# Editing a minibinder against a Bacillaceae DUF1694 protein

A tyrosine projecting from a helix is the most distinctive residue of this site on the DUF1694 domain-containing protein from Bacillaceae. The starting design, a helical minibinder of 94 residues, gathers around its ring and extends along a nearby strand. All structures and binding outcomes described here are computational predictions, and none comes from an assay.

Target sequence: MGRDVNDLLEKAIYGNPETKPAERRLFLTTIFERVYIALTKKQVQAAPVYREVEQTMAKANNLHLFLNGNLAYSDYAAYIKIAVSQNVPYTVVNPPTPTPFALVLADKSQPVQKADRFIKDDLYEIDMAAD

Starting design: GLEISLEDFSDEISELKEQTPEYFKEKGIDVDPEDIEIMLMYAAHIGANKLAEELEKNGNPDYSELTDEQKEKLVEYIIEALKKILEEELEAEQ

Predicted starting complex, target first:
Amino acid sequence: MGRDVNDLLEKAIYGNPETKPAERRLFLTTIFERVYIALTKKQVQAAPVYREVEQTMAKANNLHLFLNGNLAYSDYAAYIKIAVSQNVPYTVVNPPTPTPFALVLADKSQPVQKADRFIKDDLYEIDMAAD
Amino acid sequence: GLEISLEDFSDEISELKEQTPEYFKEKGIDVDPEDIEIMLMYAAHIGANKLAEELEKNGNPDYSELTDEQKEKLVEYIIEALKKILEEELEAEQ
């Protein structure tokens, strides 16, 4: 049985909304409303980098990049290079509980208006199906 | 949780920044200076996280200043992370 992101998010939202501790574990310390894009492990490991991440870093302001410390440097190197070139700060997070997300690009403080925060391609479906 | 600010270790980070290119070059990898800085800062995040977790396990969540021993541990963890990155780079060239 795979994981559905709507089920994960629903559980996080119905927790304490002020602190949102489950949501912050899922999205590498940030909350869903601030997320521009979240990538799963295989998506981060894929080459070339996801253009949607690169384009968002070039266009949006007030960004922070969150990286799952459970992956290797080589998985993130290209994304970090783009983030540095676009003056986007990043944090490497050690999640206390498992999350399918390896990279989260988010606004530092404000909710974002975005229809899709996930790229639901074959790699996403593989990672979300893993159990 | 405890967050360790890397800005408080600018002298230690600067020393590693000067030494890292020579260490990689000694191992046969000639890396762009920009990439060295990126690798070092990533390794510093990894090392700081490791030290913070260790301090939280020991019940010391509110340090305004790290001891000399803790600073030495931070540097050791950063070097450990850099060595892992070097191993990845060497394997990629096989």

That tyrosine is target Tyr73, met by binder Ile38, Met39 and Tyr42 from helix 2 and Ile85 from helix 3. Further along helix 2, binder His45 and Asn49 hydrogen-bond to the backbone of the target strand at Tyr90 and Val92, respectively.

## 1. Asp35 to Ser, Met39 to Phe, Tyr42 to Trp

Applied to the starting design, these helix 2 edits are predicted to be highly detrimental to binding. Binder Asp35 originally forms a salt bridge with target Lys81, Met39 touches target Tyr73, and Tyr42 sits among target Tyr73, Tyr76, Ile80 and Val92. The variant has no reliable placement, perhaps because of the lost charge, the larger rings or both.

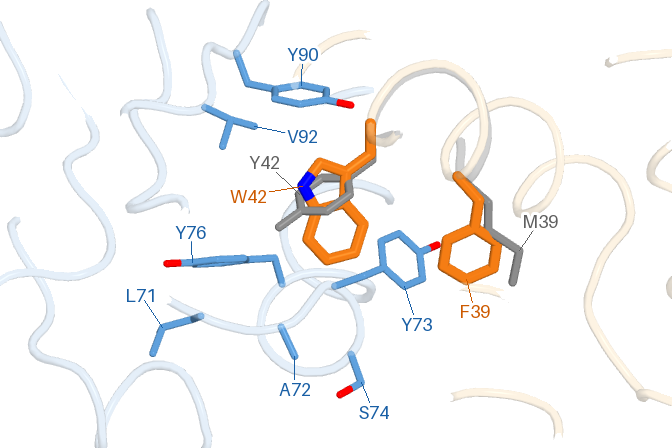
Tyr42 to Trp and Met39 to Phe are overlaid on the earlier pose near target Tyr73, Tyr76 and Val92, with old side chains gray, new ones orange and target residues blue. In every panel, a dashed line is a polar contact in that particular model; the description keeps to bonds found in a majority of the models.

## 2. Glu88 to Tyr

Glu88 to Tyr is expected to weaken the complex greatly. From binder helix 3, the glutamate hydrogen-bonds to the backbone of target Ser74. A carboxylate suits a backbone NH, and a bulky neutral ring probably cannot stand in for it. No dependable binding mode emerges.

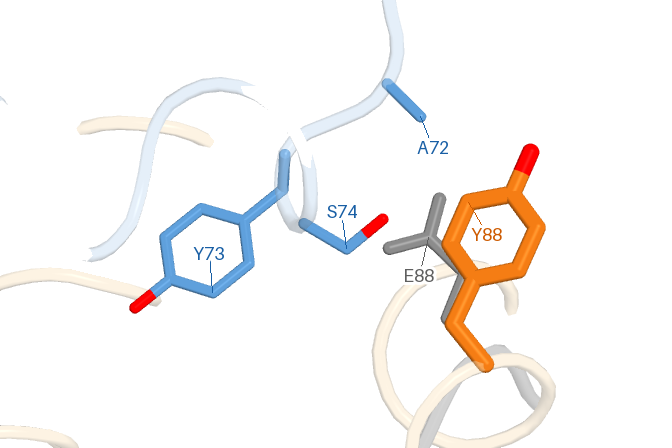
Glu88 to Tyr is shown with target Ala72, Tyr73 and Ser74.

## 3. Tyr42 to Asp, Ile85 to Leu, Glu89 to Asp

This variant's modelled interaction loses much strength against the best design so far. Binder Ile85 originally rests on target Tyr73, which Glu89 only grazes. Replacing the ring of binder Tyr42 with a short acid in nonpolar surroundings is a plausible cause, but the edits are not separated and the new pose is uncertain.

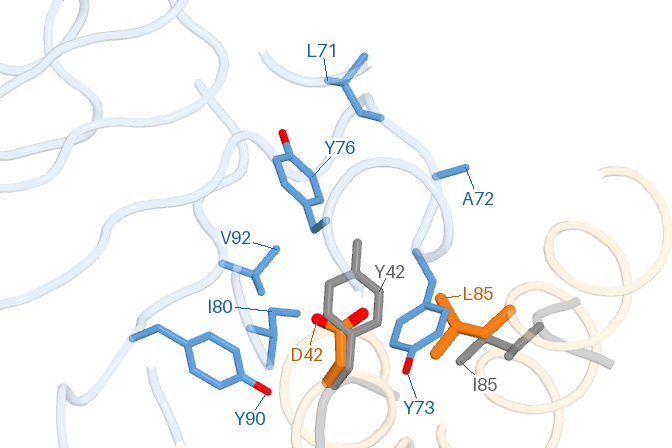
Tyr42 to Asp and Ile85 to Leu are overlaid on the earlier pose near target Tyr73, Tyr76 and Ile80.

## 4. Glu34 to Lys, Glu53 to Gln, Ile85 to Leu

With these edits, the binder is predicted to bind far less strongly. Binder Glu34 has no stable partner, whereas Glu53 hydrogen-bonds to Asn94 in a target loop. Neutralizing that acid or reshaping the contact with target Tyr73 could matter, though the variant cannot be placed well enough to tell.

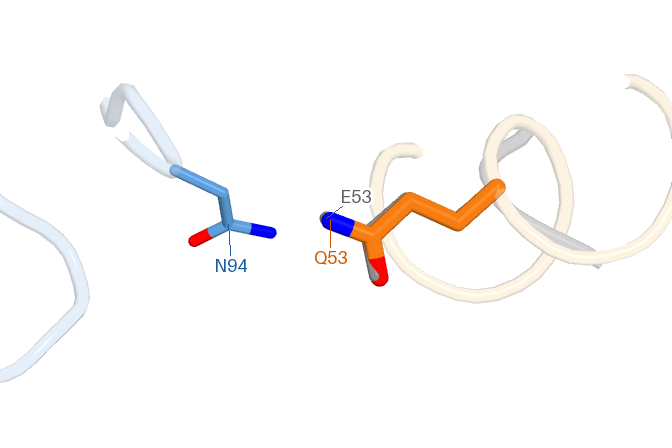
Glu53 to Gln is overlaid on the earlier pose beside target Asn94.

## 5. Glu53 to Arg

For computed binding, Glu53 to Arg alone is very harmful. Glutamate can accept a hydrogen bond from the amide of target Asn94. Arginine is longer, positive and a donor, which may explain why no clear pose results.

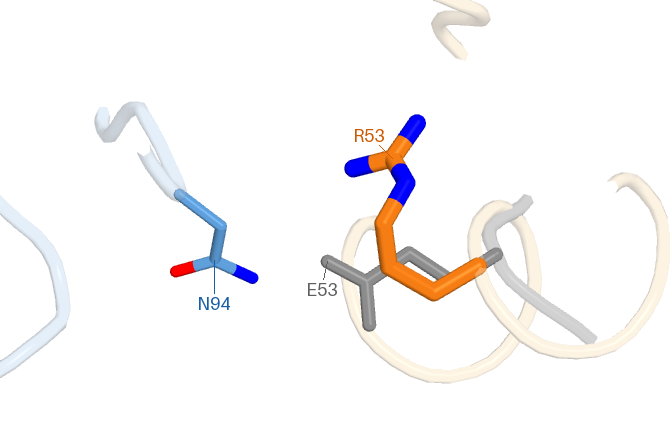
Glu53 to Arg is shown with target Asn94.

## 6. Glu89 to Trp

The binder carrying Glu89 to Trp is predicted to underperform the best design so far by a wide margin. This helix 3 glutamate only brushes target Tyr73 and the variant's position is unresolved, so the contacts do not explain the loss.

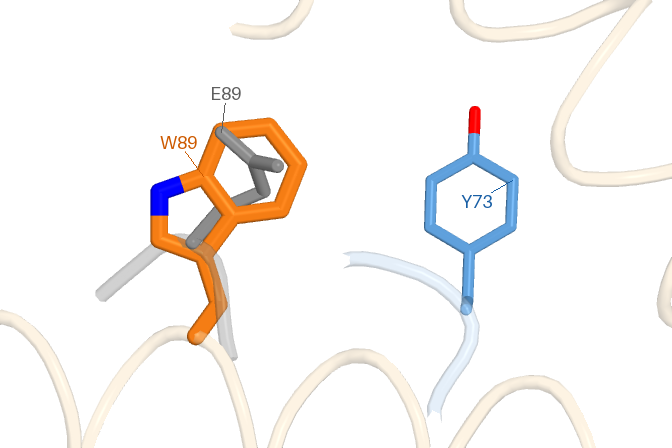
Glu89 to Trp is shown with target Tyr73.

## 7. His45 to Gln

Applied to this binder, His45 to Gln is predicted to be beneficial. The histidine hydrogen-bonds to the backbone of target Tyr90. Glutamine keeps that bond, adds one to the backbone of target Val92 and also lies against Thr91, although binder Ile46 eases away from Val92. An amide can donate and accept at once, which likely suits the exposed edge of a strand. The edit is carried forward.

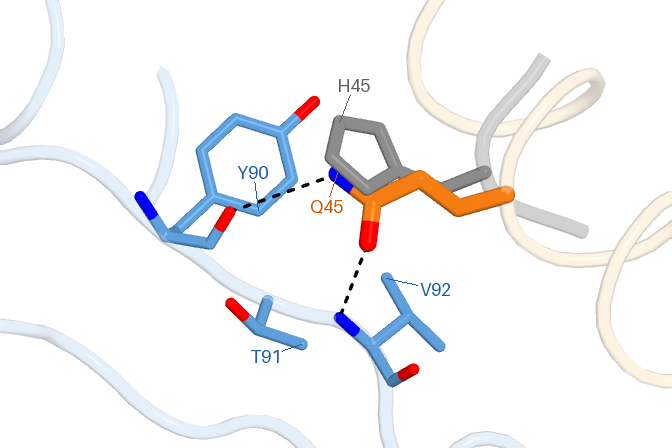
His45 to Gln is shown with target Tyr90, Thr91 and Val92.

## 8. Tyr42 to Arg, Gln45 to Tyr, Glu53 to Ile

These edits are expected to weaken the complex severely. They replace the binder's ring beside target Ile80 with a charge, its strand-binding amide with a ring, and its acid at target Asn94 with a hydrocarbon. Any of these could account for the lack of a trustworthy pose.

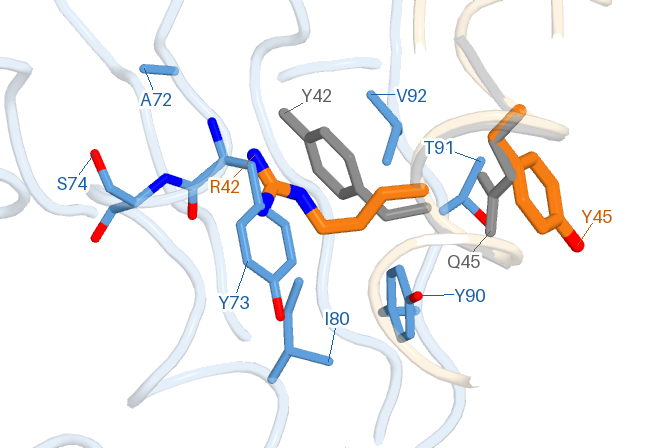
Tyr42 to Arg and Gln45 to Tyr are overlaid on the earlier pose near target Tyr73, Ile80, Tyr90 and Val92.

## 9. Gln45 to Glu, Ile46 to Leu, Glu89 to Ser

This variant's predicted interaction is much weaker than that of the best design so far. Binder Glu45 and Leu46 both touch target Val92, but the hydrogen bonds from position 45 disappear, plausibly because a carboxylate cannot donate to a backbone carbonyl. Binder Ser89 makes no lasting contact, and Glu88 loses its bond to the backbone of target Ser74.

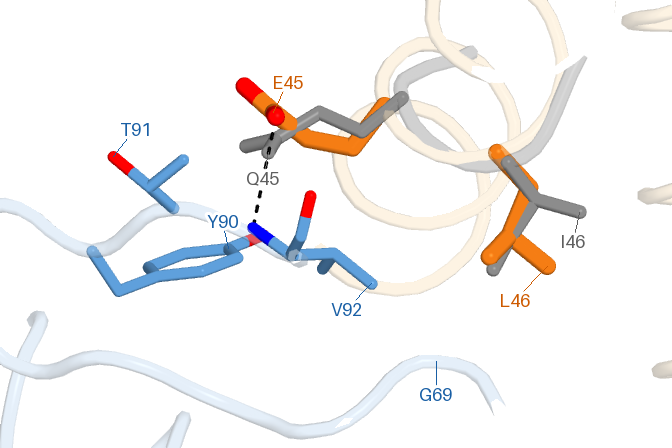
Gln45 to Glu and Ile46 to Leu are shown with target Gly69, Tyr90, Thr91 and Val92.

## 10. Ile38 to Val, Asn49 to Met, Ile85 to Leu

Edited this way, the binder is expected to bind far less strongly. Binder Ile38 spans target Tyr73, Ile80 and Lys81, and valine has less reach. Methionine lacks the amide with which binder Asn49 bonds to the backbone of target Val92. Without a reliable pose, these effects and that of Leu85 remain entangled.

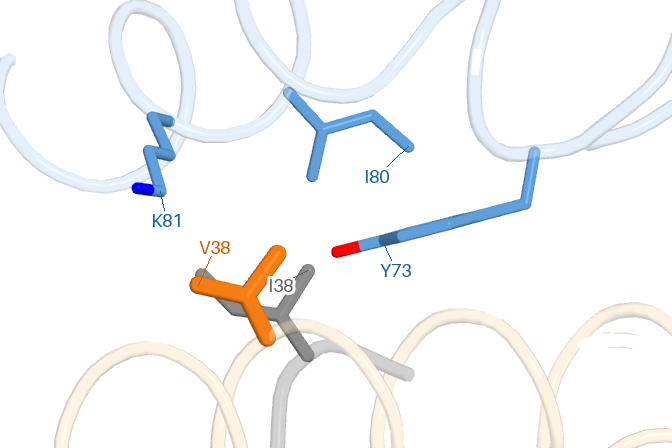
Ile38 to Val is shown with target Tyr73, Ile80 and Lys81.

## 11. Asp35 to Val, Gln45 to Met, Glu53 to Asp

For predicted binding, this combination is very harmful. The binder adopts a different pose, with Val35 against target Glu23, Phe27 and Phe32, Met45 against target Ala129, and Asp53 unpartnered. Removing the salt bridge and the bonds to the strand may release it from the original site.

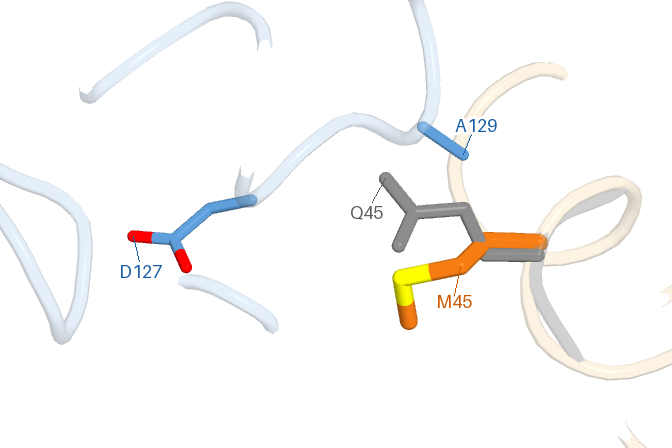
Gln45 to Met is shown near target Asp127 and Ala129, with the old binder overlaid on the new pose.

## 12. Gln45 to Leu

The binder carrying Gln45 to Leu falls far below the best design so far in modelled binding. Leucine is similar in size but cannot hydrogen-bond to the target strand, and no settled pose is found. This lone edit suggests that nonpolar bulk is not enough here.

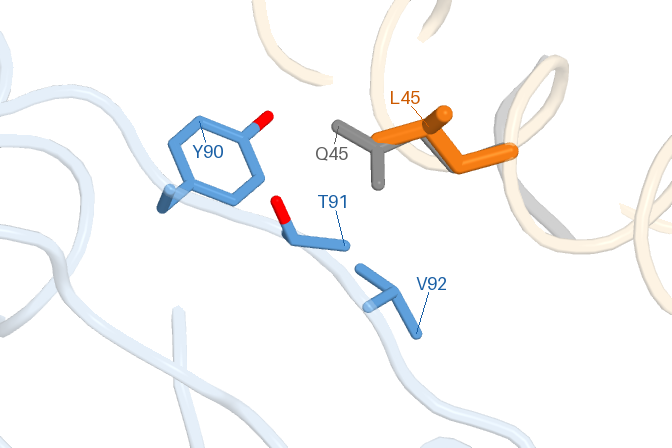
Gln45 to Leu is overlaid on the earlier pose near target Tyr90, Thr91 and Val92.

## 13. Asp35 to Tyr, Met39 to Trp, Gln45 to Ile

Applied together, these edits are predicted to be highly detrimental. The binder gives up its acid at target Lys81 and its position 45 amide while adding bulk beside target Tyr73. Each may contribute, and the resulting placement is uncertain.

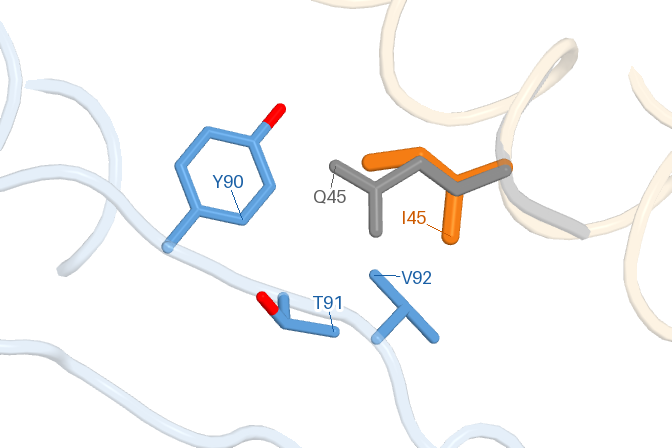
Gln45 to Ile is overlaid on the earlier pose near target Tyr90, Thr91 and Val92.

## 14. Asp35 to Glu, Glu88 to Leu, Glu89 to Leu

These edits are expected to weaken the complex greatly. In the best design so far, binder Glu88 touches target Ala72 and bonds to the backbone of Tyr73 and Ser74. A leucine side chain cannot form those bonds, which echoes trial 2, but the pose is unresolved and the other edits may share responsibility.

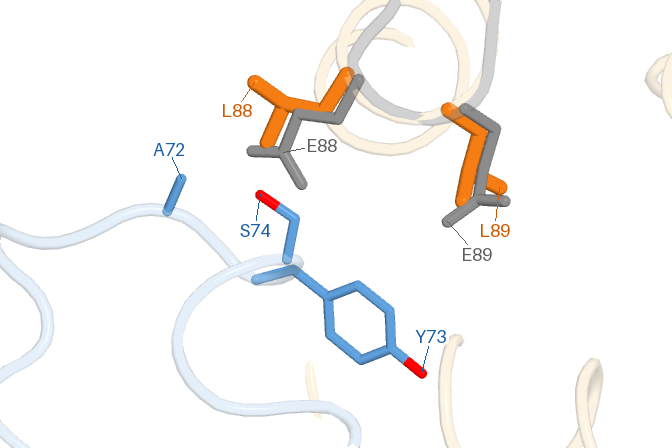
Glu88 to Leu and Glu89 to Leu are overlaid on the earlier pose near target Ala72, Tyr73 and Ser74.

## 15. Ala92 to Leu

The Ala92 to Leu variant roughly keeps the predicted strength of the best design so far. Binder Ala92, in helix 3, has no persistent contact, and leucine only skims target Ser74, apparently too lightly to matter. The edit is not kept.

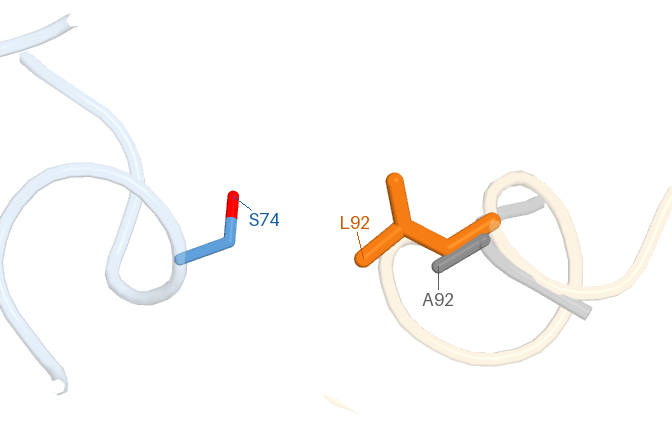
Ala92 to Leu is shown near target Ser74, with the old binder overlaid on the new pose.

## 16. Met41 to Asp, Tyr42 to Phe, Lys71 to Arg

With these edits, the binder is predicted to bind more strongly. Binder Met41 hardly reaches target Tyr90, whereas Asp41 rests against it and forms a hydrogen bond, presumably with its hydroxyl. Binder Phe42 retains the packing against target Tyr73, Tyr76, Ile80 and Val92, and its backbone bonds to Tyr90, as that of Tyr42 does in the starting design. Binder position 71, in helix 3, has no regular contact before or after. No edit can be credited alone, and all three are carried forward.

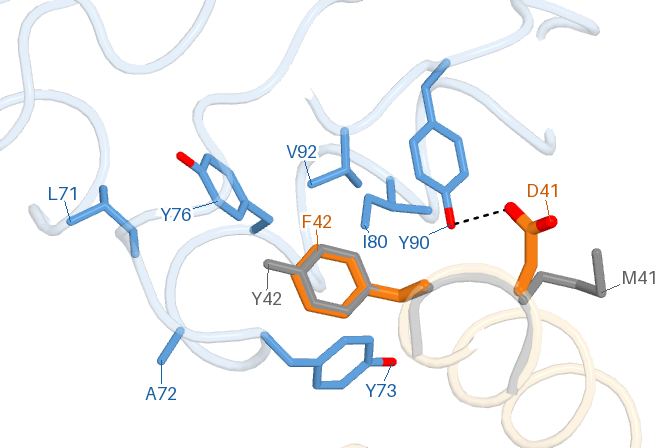
Tyr42 to Phe and Met41 to Asp are shown with target Tyr73, Tyr76, Ile80, Tyr90 and Val92.

## 17. Glu22 to Lys

For computed binding, Glu22 to Lys is essentially inconsequential. Neither side chain engages the target from binder helix 1, which probably explains why the charge reversal is tolerated. The edit is not kept.

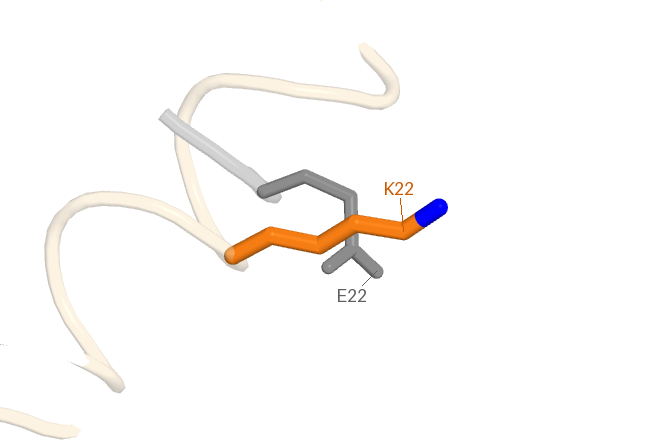
Glu22 to Lys is shown with no target residue close enough to draw.

## The resulting design

Final design: GLEISLEDFSDEISELKEQTPEYFKEKGIDVDPEDIEIMLDFAAQIGANKLAEELEKNGNPDYSELTDEQREKLVEYIIEALKKILEEELEAEQ

The overall best design comes from trial 16 and carries Met41 to Asp, Tyr42 to Phe, His45 to Gln and Lys71 to Arg. Its predicted binding is far better than that of the starting design, and its interface is modelled with confidence.

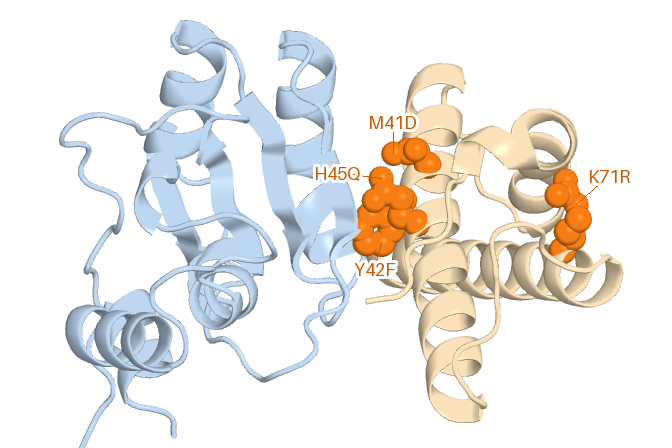
The final complex is shown with the target pale blue, the binder pale orange and the side chains that differ from the start as orange spheres.

## What this target wants from a binder

The predictions favor a nonpolar core around target Tyr73 and Ile80, supplied by binder Ile38, Met39, Ile85 and a phenylalanine or tyrosine at 42. Along the target strand, they favor amides that bond to the backbone: most clearly binder Gln45, accompanied by Asn49. Binder acids complete the interface, with Asp35 at target Lys81, Asp41 at target Tyr90, Glu53 at target Asn94 and Glu88 at the backbone of target Ser74.

Predictions for single edits argue against binder Leu45, Arg53, Tyr88 and Trp89. A charge or tryptophan at 42, other replacements of Gln45, changes to Asp35 and leucine at 85 also merit caution, although they appear only in combinations.